The target is a phosphopantetheine-binding protein from Rummeliibacillus, or possibly one domain of it, and the binder is a nanobody.

Target sequence: MTKQELKTLVQEYLDEDLEEVDWTESLLDLGMDSIRMMAIVDDIRVTGINVNFMEFAEKPSLEGWYNAITLHTN

Starting nanobody: DVQLVESGGGLVQPGGSLRLSCAASGDSISNLFVGWYRQAPGKQRELVATIETSGFINYADSVKGRFTISRDNAKNTVYLQMNSLRPEDTAVYYCNALRLGPYGPIYSYWGQGTLVTVSS

Co-folded model of the target and the binder:
Amino acid sequence: MTKQELKTLVQEYLDEDLEEVDWTESLLDLGMDSIRMMAIVDDIRVTGINVNFMEFAEKPSLEGWYNAITLHTN
Amino acid sequence: DVQLVESGGGLVQPGGSLRLSCAASGDSISNLFVGWYRQAPGKQRELVATIETSGFINYADSVKGRFTISRDNAKNTVYLQMNSLRPEDTAVYYCNALRLGPYGPIYSYWGQGTLVTVSS
Repeated sequence: MTKQELKTLVQEYLDEDLEEVDWTESLLDLGMDSIRMMAIVDDIRVTGINVNFMEFAEKPSLEGWYNAITLHTN
Repeated sequence: DVQLVESGGGLVQPGGSLRLSCAASGDSISNLFVGWYRQAPGKQRELVATIETSGFINYADSVKGRFTISRDNAKNTVYLQMNSLRPEDTAVYYCNALRLGPYGPIYSYWGQGTLVTVSS
């Protein structure tokens, strides 16, 4: 999963425009919640990447999620 | 309010086994995302193993094939079976639980930790 693909996926769940967002910024400050976070994890798992929800909850930013996805890609 | 109590830590020789327990109170573990973390002296805390409410399990690469996470809903307890222990597994082991609210919030709870020492 590329950075652009992740950003596009997350954008489907947030009203805030992500084009100008710093990738280290907390998605919780942008309106992310546990329900949408789990839905995003499920969407990623459908593509065959077994990401861990607790990693997403621990570092809830685009950078943190991209790094977690990279760890589980292979 | 959820409380977590770890137990089962101790001193063990390389190649030995230990079983850690995380006993929960204040909610059913069937409603919790539970993880084992560890922190060695001078190192950052790292995730070891997780079990989600659905039963989805994940392991750190460093423990795959040696550690097994499981849960017993009747005892409201999550276990970490640690086999083939190595000196690098020496750490304080912490249980963490996440409770997802039905409409948004994530609540996080930590135990006090249990020390595991692997030394000849």

The target's site is mostly helical, with hydrophobic I35, M38, F53 and M54 alongside polar S34 and charged R45. A loop contributes N50, V51 and N52. Both chains are numbered sequentially, with no antibody scheme. All structures and binding outcomes here come from prediction, not measurement.

## Mutant 1

Changing N to Y at position 58, L to D at 100 and Y to V at 103 gives a mutant that scores below the starting design. In CDR2, N58 had hydrogen-bonded to the backbone of target N50, while L100 in CDR3 lay against target S34 and F53. The mutant has no reliable pose, but a carboxylate beside that phenyl ring is a plausible cost.

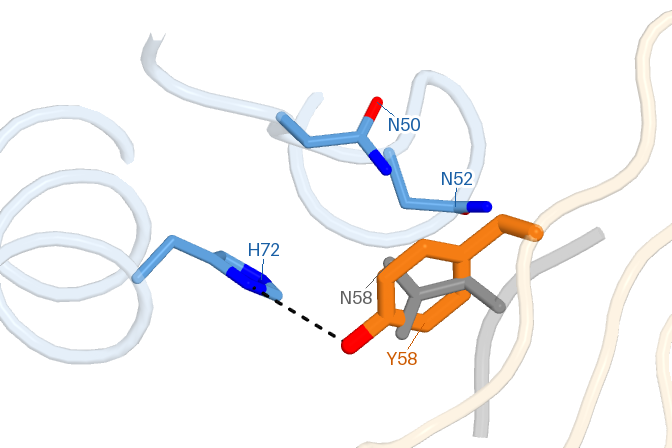
Binder N to Y at 58 near target N50, N52 and H72, with the old side chain gray, the new one orange and target residues blue. In every panel, a dashed line is a polar contact in that particular model; the text follows the consensus of the predictions, so the two can differ.

## Mutant 2

E to S at position 52, Y to G at 103 and G to S at 104 are together predicted to be deleterious. Binder E52 forms a salt bridge with target R45 and a hydrogen bond to the F53 backbone, while binder G104 pairs backbone to backbone with target S34. The new placement is uncertain, though serine cannot replace the salt bridge.

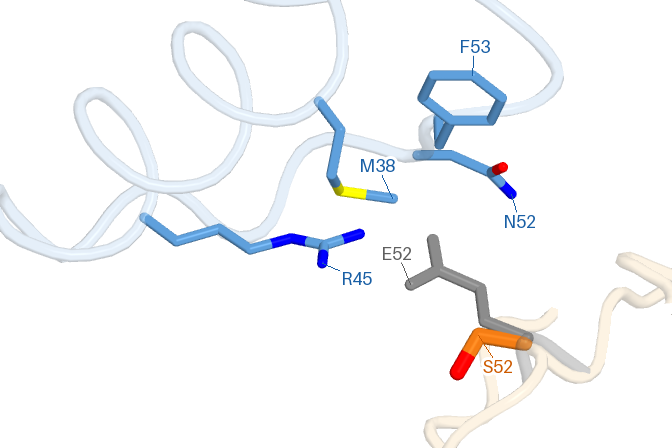
E to S at 52, overlaid on the earlier pose, with target M38, R45, N52 and F53.

## Mutant 3

With L to N at position 98, Y to G at 103 and I to F at 106, the nanobody is expected to be a weaker binder. Its L98 had covered target F53 and M54, and its I106 touched S34 and M37. No convincing complex emerges; an amide may be a poor partner for that hydrophobic patch.

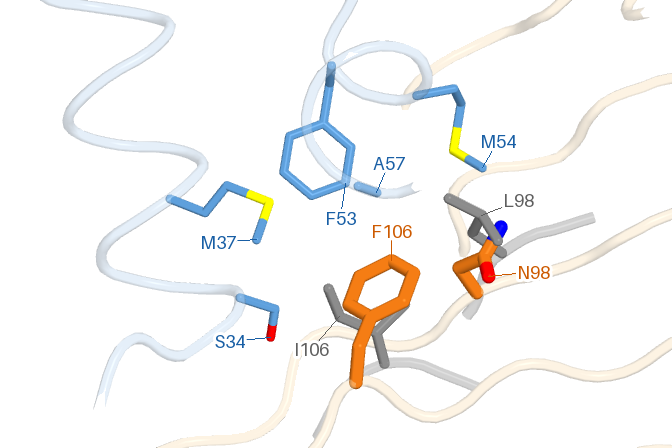
I to F at 106 and L to N at 98, with target S34, M37, F53 and M54.

## Mutant 4

G to F at position 35, F to E at 56 and P to H at 105 underperform the starting design in silico. Of the original residues, only F56 makes substantial contact, against target R45 and N50. Glutamate might seem a natural partner for that arginine, but the model settles on no trustworthy pose that would show a pairing.

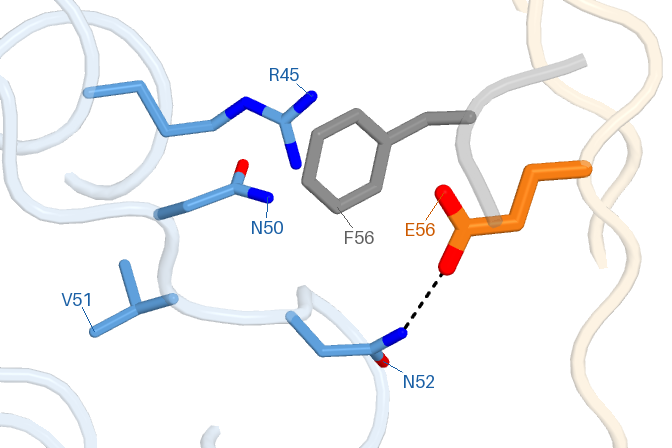
F to E at 56, with target R45, N50, V51 and N52.

## Mutant 5

This mutant combines G to F at position 35, L to Q at 100 and I to A at 106, and is predicted to bind more weakly. Its docking is unresolved. Binder G35 only grazes target M54, so a ring there may lack room, and glutamine brings polarity where leucine met target F53. The starting design remains the running best.

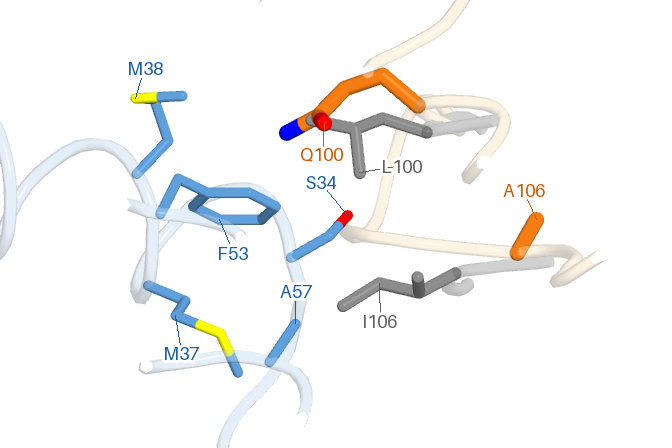
I to A at 106 and L to Q at 100, overlaid on the earlier pose, with target S34, M37, M38 and F53.

## Mutant 6

F to N at position 56, N to F at 58 and I to G at 106 score far above the starting design, and all three are carried forward. Binder F58 trades a backbone hydrogen bond for packing along target N50, V51 and N52, while binder N56 and G106 largely withdraw from the surface.

Elsewhere, framework Y37 gains a hydrogen bond to target E58 and binder L100 reaches target M38, while binder F33, L47 and T50 lose some packing. A ring lying along the target loop is an attractive explanation, but the effects of the edits cannot be separated.

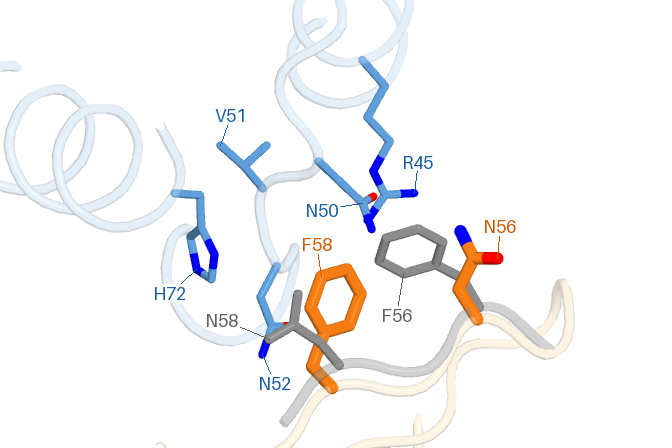
N to F at 58 and F to N at 56, with target R45, N50, V51, N52 and H72.

## Mutant 7

F to Y at position 33, L to N at 98 and G to R at 106 are predicted to be strongly deleterious against the new running best. F33, in CDR1, had rested on target M38 and F53, and binder L98 on F53 and M54. There is no dependable pose, but adding polar groups at both positions probably suits this greasy surface badly.

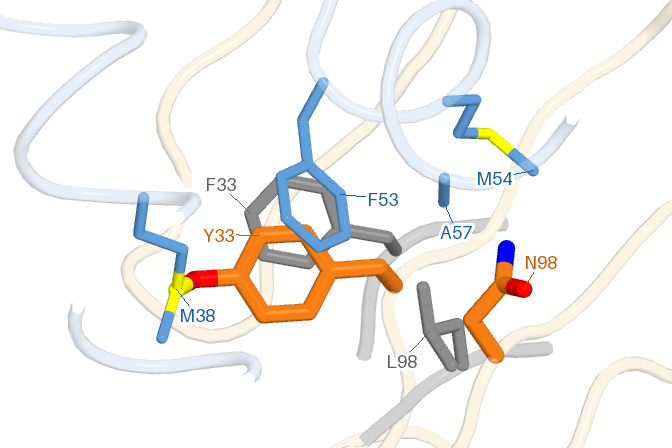
F to Y at 33 and L to N at 98, with target M38, F53, M54 and A57.

## Mutant 8

With N to R at position 56, L to F at 98 and L to I at 100, the mutant outperforms the running best in silico and replaces it. Binder F98 keeps target F53 and M54 and adds S34 and A57. Binder I100 picks up target I35, which binder P102 releases, and binder F33 regains target M54.

Binder R56 hydrogen-bonds to target N50 and lies against R45 despite their like charges. Fuller hydrophobic coverage and the new hydrogen bond may outweigh that repulsion.

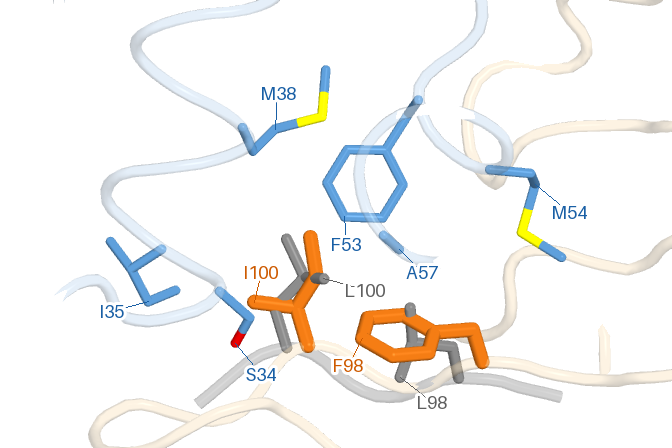
L to I at 100 and L to F at 98, with target S34, I35, M38, F53, M54 and A57.

## Mutant 9

F to M at position 33, F to Y at 58 and P to A at 102 yield a mutant expected to be a much weaker binder. Its M33 keeps target F53 but loses M38 and M54. Its Y58 holds target N52 and H72 but lets go of N50 and V51. Since P102 was peripheral, the thinner packing at the two aromatic positions is the likelier cause.

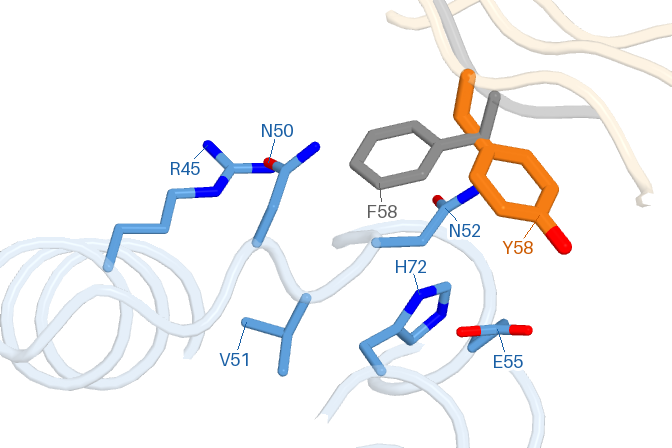
F to Y at 58, with target N50, V51, N52 and H72.

## Mutant 10

F to N at position 33, F to W at 58 and P to A at 105 score far below the running best. Binder N33 merely brushes target M54, and W58 hydrogen-bonds to target N50 but loses V51. Binder E52 loses its bonds to target R45 and F53, while binder R56 forms a salt bridge with target D42. The new polar contacts apparently cannot repay these losses.

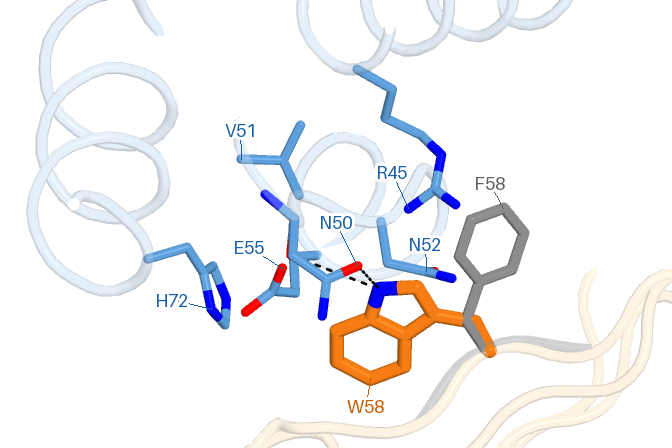
F to W at 58, with the old binder overlaid on the new pose, beside target R45, N50, V51, N52 and H72.

## Mutant 11

T to L at position 50 and I to V at 100 are predicted to make binding much weaker. Leucine cannot make the hydrogen bond from binder T50 to target N52, and valine offers less reach than I100 toward target I35, M38 and F53. With no credible pose, either edit could be responsible.

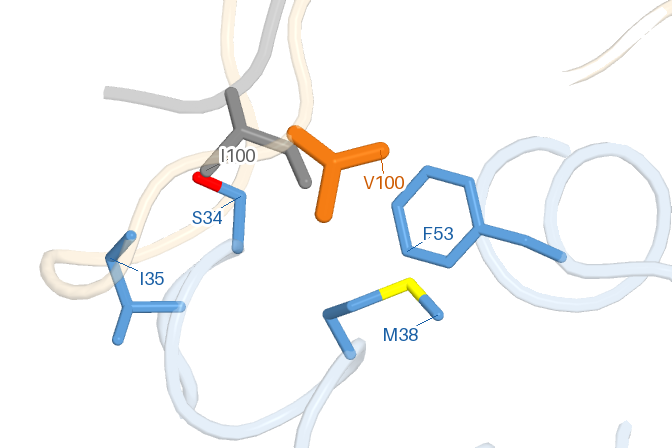
I to V at 100, overlaid on the earlier pose, with target S34, I35, M38 and F53.

## Mutant 12

I to T at position 57 and P to G at 105 are predicted to be beneficial, and this mutant becomes the running best. Position 57 makes no lasting target contact before or after, and glycine gives up the proline's packing on target L28. Binder F98 also loses target M54, and G101 loses a hydrogen bond to target S34. The contacts do not explain the gain.

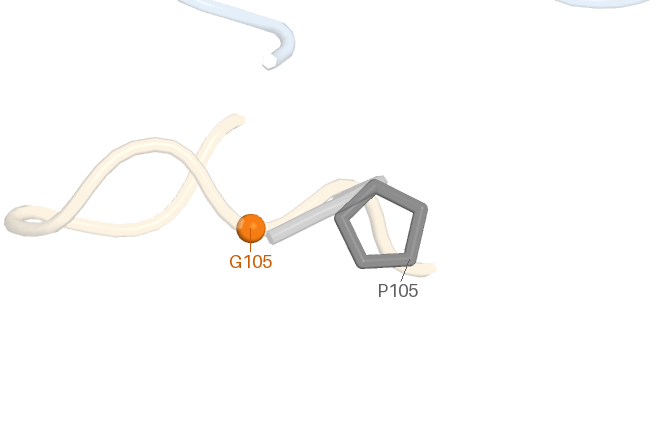
P to G at 105, with the old binder overlaid on the new pose and no target residue close enough to draw.

## Mutant 13

After F to L at position 58 and I to M at 100, the mutant underperforms the running best in silico by a wide margin and cannot be placed with confidence. Both edits stay hydrophobic, so shape may matter: a flat ring had met target N50, V51, N52 and H72, and a branched side chain S34, I35 and F53.

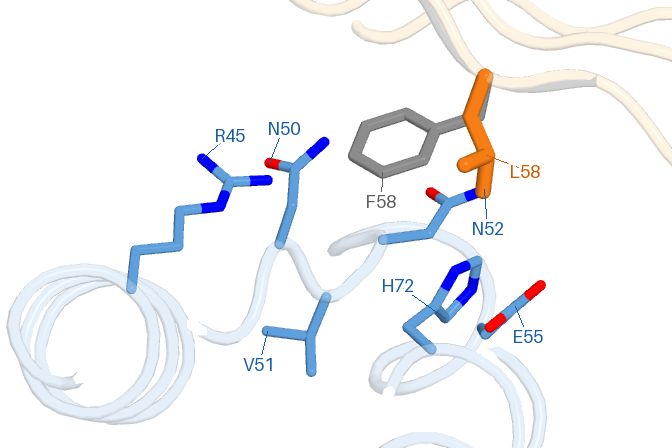
F to L at 58, overlaid on the earlier pose, with target N50, V51, N52 and H72.

## Mutant 14

F to M at position 33, F to Y at 58 and Y to I at 103 are predicted to be heavily deleterious. Binder M33 loses target M54, and Y58 keeps only target N52. Binder Y37 gains a hydrogen bond to target E58 and F98 recovers target M54, apparently without compensating. As in mutant 9, this pair of edits at 33 and 58 accompanies poorer packing.

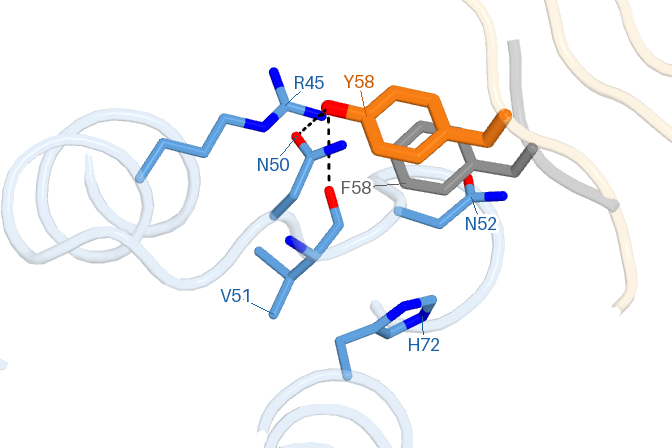
F to Y at 58, with target R45, N50, V51, N52 and H72.

## Mutant 15

T to S at position 50, E to D at 52 and R to G at 56 leave a mutant expected to be a far weaker binder. Its pose is uncertain. Serine lacks a methyl group for packing near target M54, aspartate may be too short to engage both R45 and the F53 backbone, and glycine has no side chain to bond with N50.

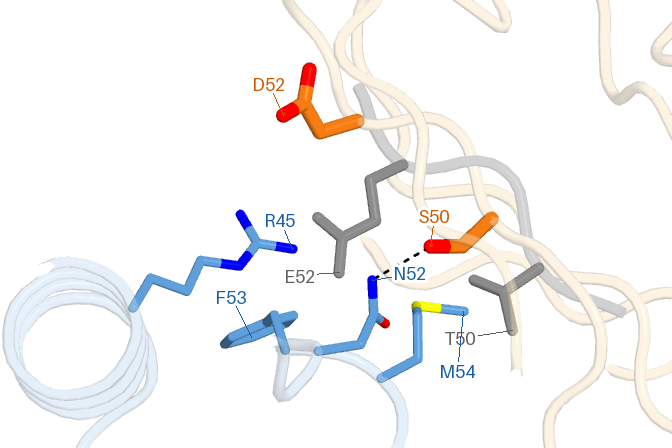
T to S at 50 and E to D at 52, with target R45, N52, F53 and M54.

## Mutant 16

R to Y at position 56, F to S at 58 and G to W at 104 score far below the running best, with no well-defined complex. Serine removes the ring from the target's N50 to N52 loop. Tryptophan may also crowd the close approach that lets binder G104 bond to the backbone of target S34.

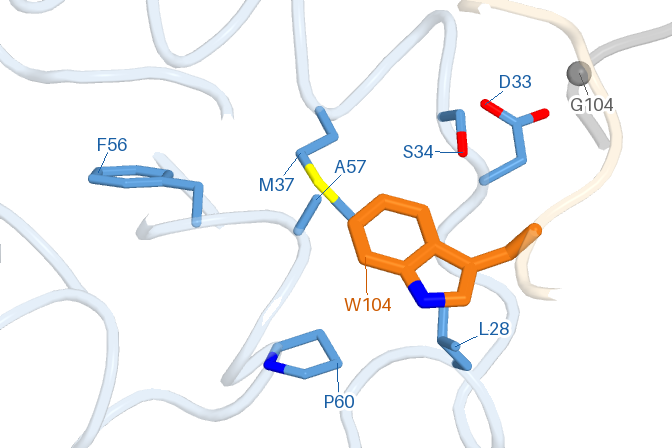
G to W at 104, overlaid on the earlier pose, with target L28, D33, S34 and M37.

## Mutant 17

With F to L at position 33, E to W at 52 and Y to Q at 103, the nanobody is predicted to bind far more weakly. Again no pose is reliable. Y103 scarcely met the target, so losing the ring over target M38, F53 and M54 and the charge opposite R45 seems more important.

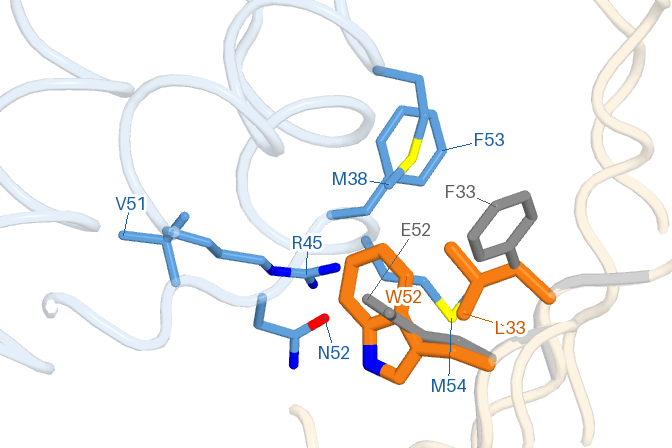
E to W at 52 and F to L at 33, overlaid on the earlier pose, with target M38, R45, F53 and M54.

## What this target wants

The overall best is mutant 12, which scores far above the start and has a confidently modelled interface. It carries R56, T57, F58, F98, I100, G105 and G106.

Final nanobody: DVQLVESGGGLVQPGGSLRLSCAASGDSISNLFVGWYRQAPGKQRELVATIETSGRTFYADSVKGRFTISRDNAKNTVYLQMNSLRPEDTAVYYCNAFRIGPYGGGYSYWGQGTLVTVSS

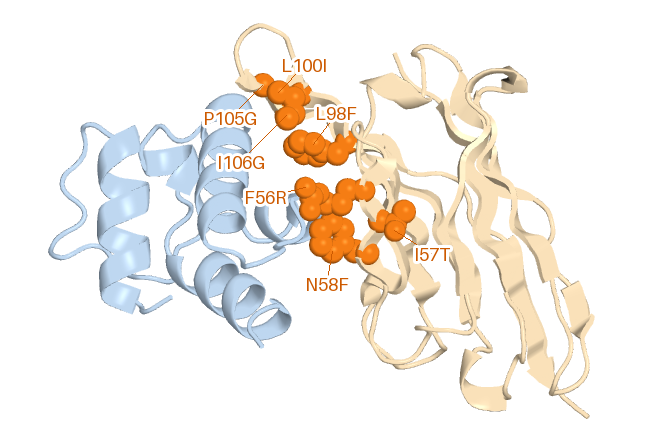
The final complex, with the target pale blue, the binder pale orange and side chains that differ from the start as orange spheres.

The predictions favor hydrophobic cover around target F53. Phenylalanine at binder position 33 also spans target M38 and M54, phenylalanine at 98 reaches S34 and A57, and isoleucine at 100 reaches I35. Against the target's N50 to N52 loop and H72, they favor another phenylalanine at 58.

The favored polar contacts run from binder T50 to target N52, from E52 to target R45 and the F53 backbone, and from the G104 backbone to target S34. Binder R56 bonds to target N50 and is tolerated beside R45. Glycines at 105 and 106 accompany predicted gains despite making little contact.

Edits always came in groups, so no single preference is isolated. Still, the predictions argue against polar residues at 33, 98 or 100, against losing or shortening the glutamate at 52, and against adding a side chain at 104. Even conservative swaps deserve caution, since every mutant that replaces F33, F58 or I100 scores far below its parent.